# Mutating a minibinder at its interface with an intein

The target is an intein from Cyclobacteriaceae, or possibly one domain of it.

Target sequence: MERAFDFNQNIPQQSKILDTPVQLQNQHLIIQNDLANQVIGEERQTYAAMMPEERKILLTKASNKAFKAKFKPIMLFVKQKNIKGDKSISLQEFFADHPDLSQENQVLKYSFDEKEGILEIHIL

Starting binder: SLEEGNMSDEEFEFAYDFLERRGFNDDQIEQFMEFLRRERRRKGIESSEELYRAVERIFLEFLRSQ

All structures here are models, and all effects on binding are predicted from them rather than measured.

## The binder's N-terminal loop and first helix

Would Leu2Glu and Tyr16Asp together change how the starting design binds? Yes, predicted binding is far weaker, so the start remains the running best. Leu2 rests against the target's Met50, Ile74, Glu93 and Phe94, while Tyr16 hydrogen-bonds to target Arg44 and lies against Phe77. The variant cannot be placed reliably. Putting carboxylates on largely hydrophobic surfaces is a likely cause, though this round cannot divide the blame.

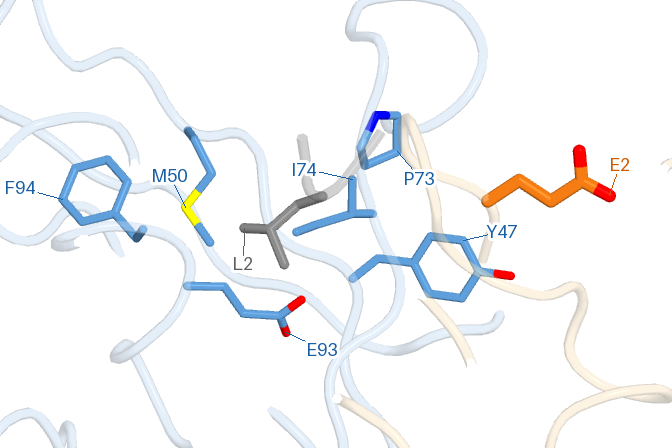
Leu2Glu overlaid on the earlier pose, with the old side chain gray, the new one orange, and target residues including Met50, Ile74, Glu93 and Phe94 blue. Throughout, dashed lines are the polar contacts of just the one model drawn; the text goes by what most predictions agree on, which may be fewer bonds.

Does Met7Ser disrupt the binder's association with the target? Yes, severely in the prediction, and it is dropped. Met7, in the loop, only grazes target Met75, yet the serine variant has no dependable binding position. The contacts do not explain this; perhaps methionine helps shape the loop.

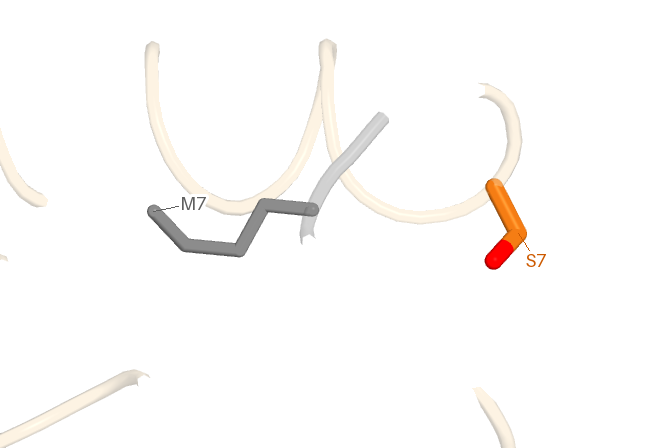
Met7Ser overlaid on the earlier pose, with no target residue near enough to draw.

Is the Leu2Arg variant worse at binding than the running best? Yes, it is predicted to be far worse, and Leu2 stays. This time the loss of leucine alone leaves the binder without a convincing fit. Arginine could in principle pair with target Glu93, but the neighboring Met50, Ile74 and Phe94 appear to need a nonpolar partner.

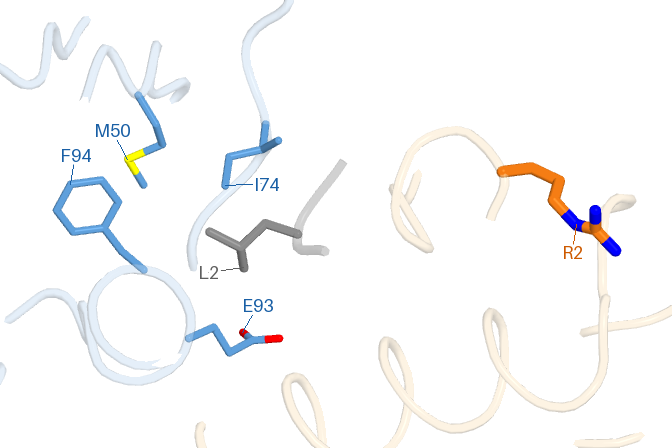
Leu2Arg overlaid on the earlier pose, beside target Met50, Ile74, Glu93 and Phe94.

## The second helix near target Glu93

With Glu34Ile, would the binder hold the target more firmly? Yes, far more firmly by prediction, and this becomes the running best. Glu34 hydrogen-bonds to target Ser90 but brings its negative charge close to target Glu93. Isoleucine gives up that bond and packs against Gln92 and Glu93, so relief of repulsion plausibly drives the gain. Elsewhere, binder Leu2 trades target Met50 for Asp97, and binder Asp9 loses its hold on target Tyr47 and Met75.

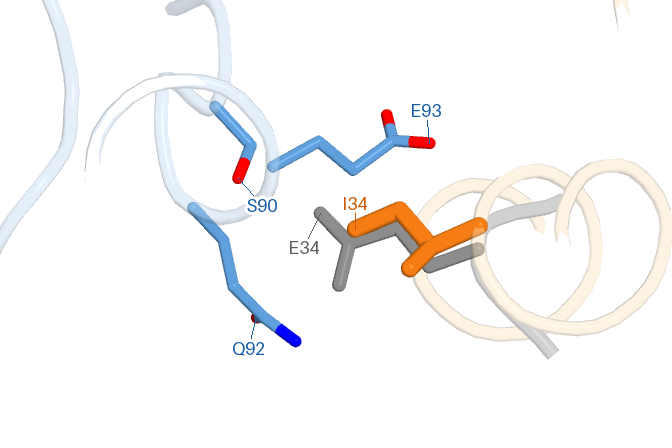
Glu34Ile with target Ser90, Gln92 and Glu93.

Would Arg37Tyr leave the binder binding any differently? Yes, much more weakly in the model, so Arg37 is kept. The arginine forms a salt bridge with target Glu93 and a hydrogen bond to the backbone of target Met75. With tyrosine, no trustworthy complex emerges, probably because a rigid, neutral ring cannot do both jobs.

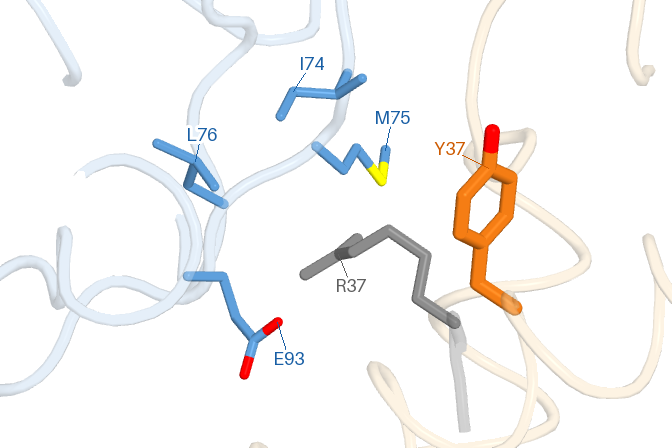
Arg37Tyr with target Ile74, Met75, Leu76 and Glu93.

## Along the target strand from Ile74 to Phe77

Do Phe12Leu and Arg41Ala disrupt association? No, predicted association is essentially unaffected, and neither is carried forward. Leucine keeps the first helix's contacts with target Gln45, Met75 and Phe77, though it misses Arg44, suggesting that position 12 can do without an aromatic ring. Arg41, on the second helix, only brushes target Glu93, so alanine has little to forfeit.

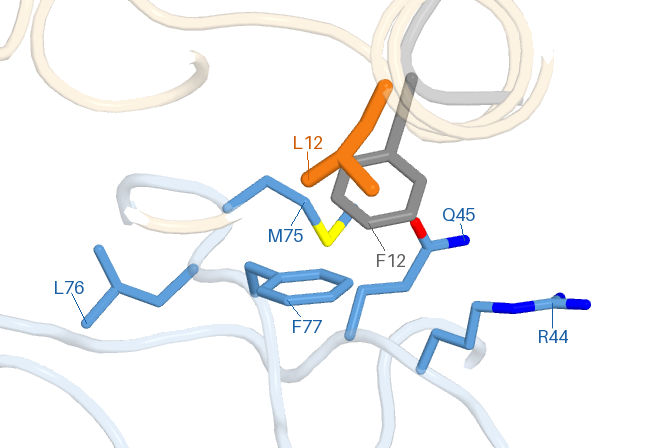
Phe12Leu with target Arg44, Gln45, Met75, Leu76 and Phe77.

Is the variant with Ser8Asn and Tyr16Val a worse binder? No, it is predicted to be better, and both mutations join the running best. Loop position 8 skims target Met75 before and after. Valine keeps tyrosine's contact with target Phe77 but releases target Arg44, which now forms salt bridges with binder Glu20 and Asp26. The smaller side chain may free the arginine to reach those acids, although neither mutation is tested alone.

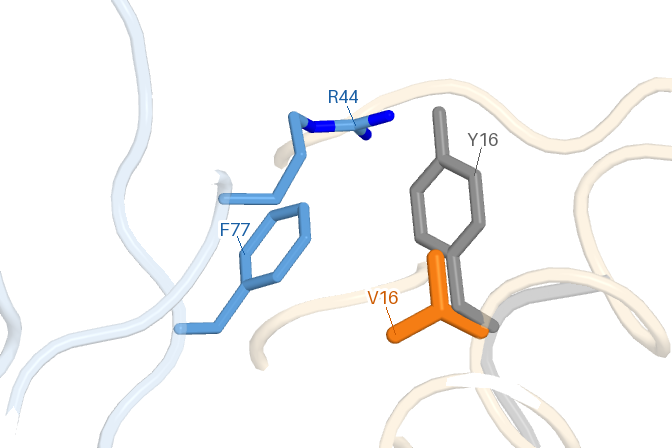
Tyr16Val with target Arg44 and Phe77.

Given Asn6Asp and Asp9Leu, would the binder hold on more firmly? Yes, the modelled hold is firmer, and both are carried forward. Asp6 retains asparagine's packing against target Ile74 and its hydrogen bond to the Met75 backbone, but loses the bond to the Pro73 backbone. On the first helix, Asp9 by now makes only glancing contact, whereas Leu9 settles against target Gln45 and Met75. That added packing is a plausible reason, but the gain belongs to the pair.

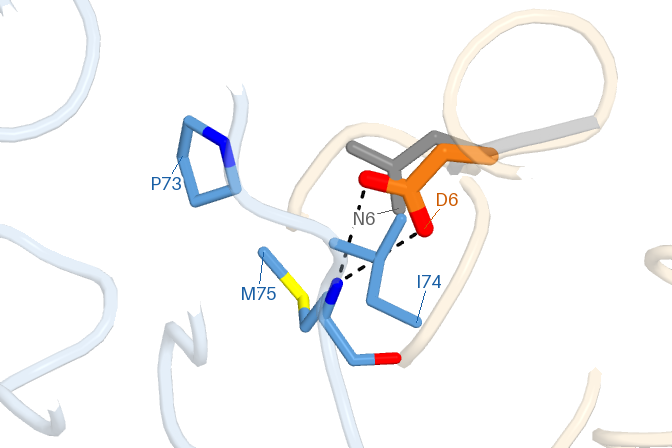
Asn6Asp with target Pro73, Ile74 and Met75.

Would Glu3Gly with Leu19Ala make any difference to binding? No, essentially none is predicted, and the running best stands. Glu3 leans on target Lys72, while glycine scarcely reaches Ile74. Position 19, on the first helix, has no lasting contact with the target in either form. Neither original side chain appears essential.

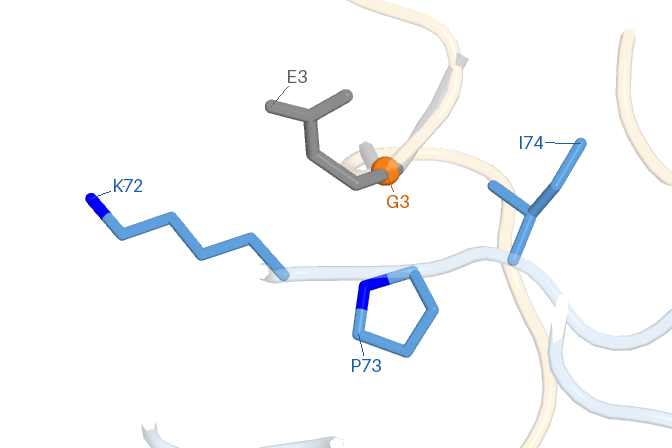
Glu3Gly with target Lys72, Pro73 and Ile74.

## Both helices, near target Arg44, Gln45 and Gln92

Does Val16Met disrupt association with the target? No, computed association is about the same, and Val16 stays. Methionine keeps the contact with target Phe77 and extends to Arg44. The extra reach brings no evident benefit, so a small hydrophobic side chain seems sufficient here.

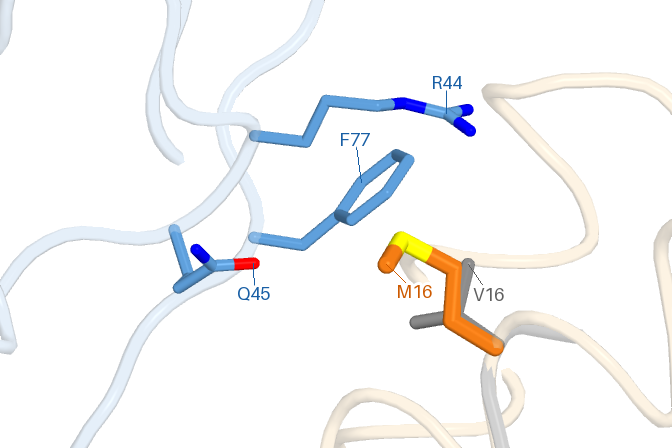
Val16Met with target Arg44, Gln45 and Phe77.

Is the variant carrying Leu9Met and Asp26Gln worse at binding than the running best? No, they are comparable in the prediction, and the pair is not adopted. Met9 adds target Ala62 to leucine's contacts. On the second helix, Gln26 loses aspartate's salt bridge with target Arg44 and its contact with Phe77, but stays against Lys79 and hydrogen-bonds to the Gln80 backbone. These gains and losses may offset each other.

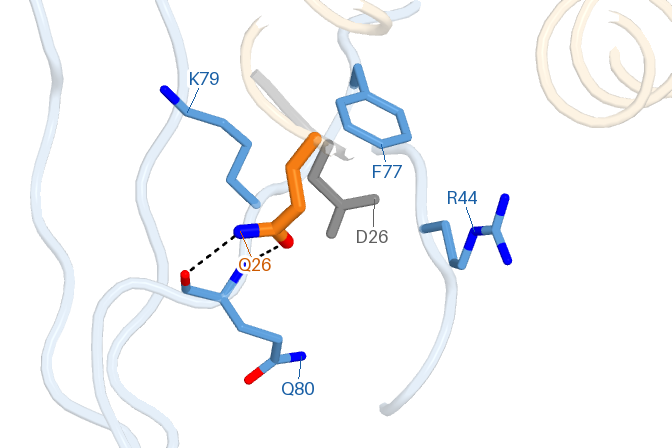
Asp26Gln with target Arg44, Phe77, Lys79 and Gln80.

If the binder carried Gln31Arg, would it grip more firmly? No, its predicted grip is about as firm as before, so Gln31 remains. This second-helix glutamine only just reaches target Gln92, and arginine finds no steady partner. Binder Ile34 also loses touch with Gln92, which suggests that contact is dispensable.

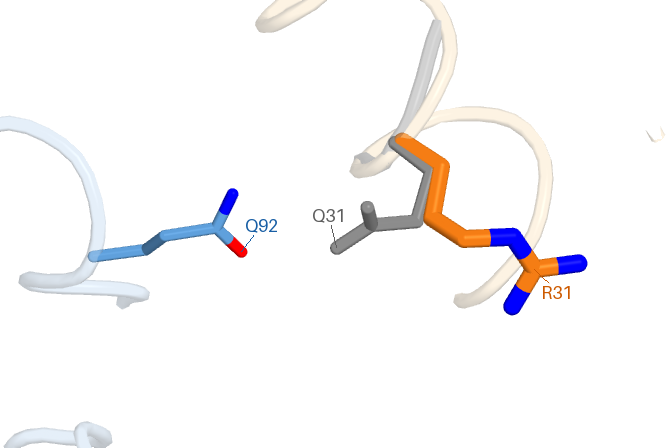
Gln31Arg with target Gln92.

Would Leu9Ile and Glu20Ala alter binding? No, hardly at all by prediction, and the running best is unchanged. Isoleucine stays against target Met75 while exchanging Gln45 for Ala62. Alanine removes the first helix's salt bridge to target Arg44, perhaps at little cost because binder Asp26 still pairs with that arginine.

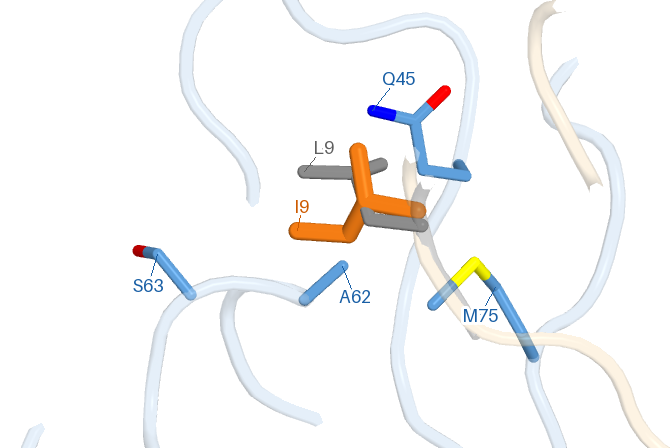
Leu9Ile with target Gln45, Ala62, Ser63 and Met75.

Does Glu20Lys disrupt association? No, modelled association is practically unaffected, and Glu20 is retained. The mutation replaces the salt bridge with a positive charge lying against target Arg44, itself positive. The contacts alone would suggest a penalty. Water may screen these flexible side chains, making charge unimportant at this position.

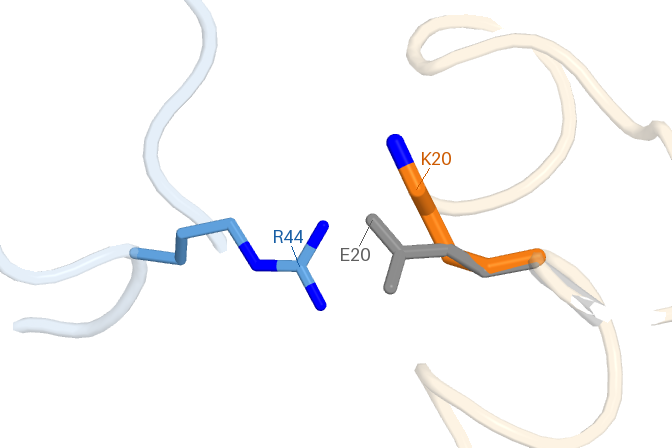
Glu20Lys with target Arg44.

Is Leu9Met on its own worse for binding? No, it is predicted to match the running best, which keeps Leu9. Methionine again covers target Gln45 and Met75 and adds Ala62. Leucine, isoleucine and methionine all reach Met75, so nonpolar contact there seems to matter more than exact shape.

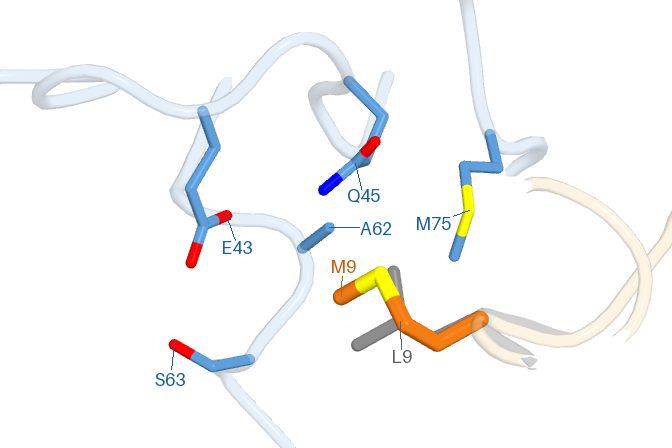
Leu9Met with target Glu43, Gln45, Ala62, Ser63 and Met75.

## The side chains around target Phe77

With Phe12Tyr and Ile29Trp, would the binder hold the target more firmly? No, far less firmly according to the model, and both are discarded. Phe12 nestles against target Gln45, Met75, Leu76 and Phe77, and Ile29 meets Phe77 from the second helix. The variant has no reliable placement. A buried hydroxyl, crowding by tryptophan, or both could be responsible.

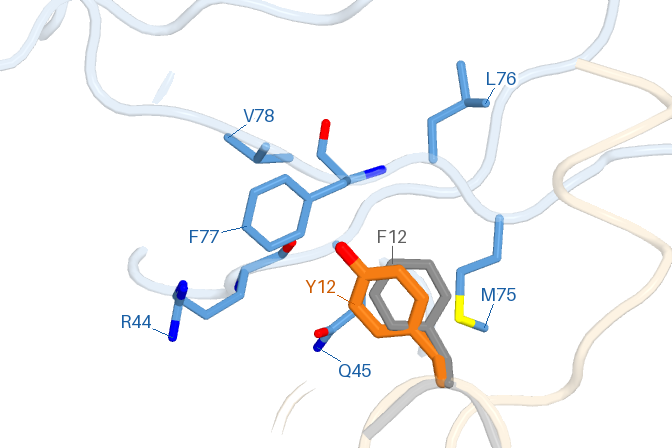
Phe12Tyr overlaid on the earlier pose, near target residues including Gln45, Met75, Leu76 and Phe77.

Would Glu3Asp and Phe12Arg leave the binder binding any differently from the running best? Yes, far more weakly by prediction, so neither is kept. Glu3's contact with target Lys72 and Phe12's packing along the target strand give way to an uncertain arrangement. Since position 3 tolerates glycine in an earlier round, the likelier cause is arginine's charge against target Met75 and Phe77, though this round does not isolate it.

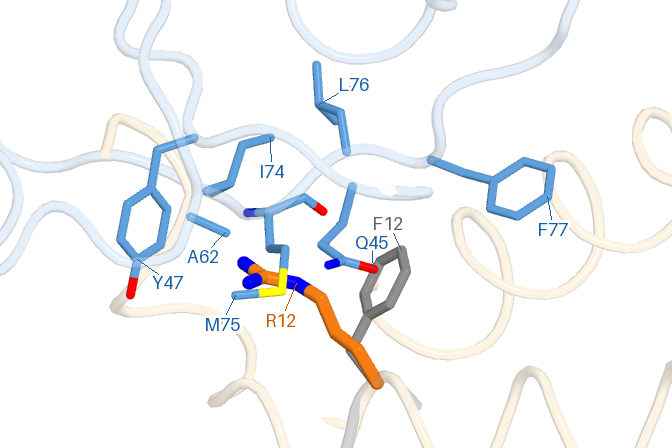
Phe12Arg overlaid on the earlier pose, near target residues including Gln45, Tyr47, Met75 and Phe77.

## The whole interface

The best design overall carries Asn6Asp, Ser8Asn, Asp9Leu, Tyr16Val and Glu34Ile. It is predicted to bind far better than the start, and its interface is modelled with confidence.

Final binder: SLEEGDMNLEEFEFAVDFLERRGFNDDQIEQFMIFLRRERRRKGIESSEELYRAVERIFLEFLRSQ

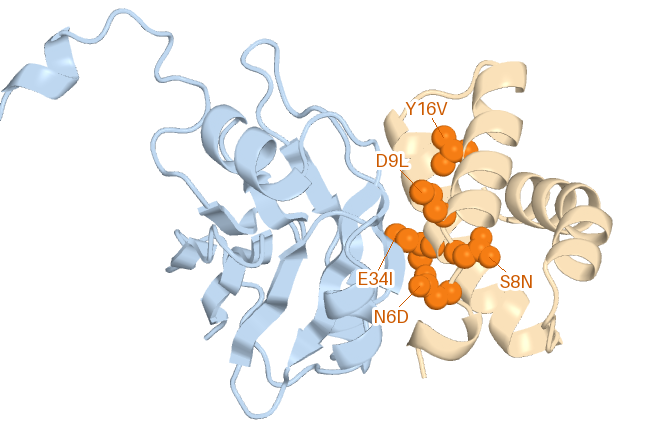
The final complex, with the target pale blue, the binder pale orange, and side chains that differ from the start as orange spheres.

What does this target want from a binder? The predictions favor hydrophobic cover along the target strand bearing Ile74, Met75 and Phe77. On the binder, that means leucine at position 2, leucine, isoleucine or methionine at 9, phenylalanine or leucine at 12, and valine or methionine at 16, with Ile29 meeting the same surface.

Near target Glu93, they favor an uncharged, nonpolar residue such as isoleucine at binder position 34, together with Arg37, which links Glu93 to the target's Met75 backbone. Binder Asp6 also bonds to that backbone. Binder Asp27 and Glu30 pair with target Lys79, although no round tests their importance. Binder positions 3, 19, 20, 26, 31 and 41 each accept a substitution with little predicted effect, even where a salt bridge is lost.

The predictions argue against a charge at binder position 2, an acid at 34, serine in place of Met7 and tyrosine in place of Arg37. Less certainly, because the evidence comes from paired mutations, they also discourage charges at 12 and 16 and added bulk at 12 and 29 together.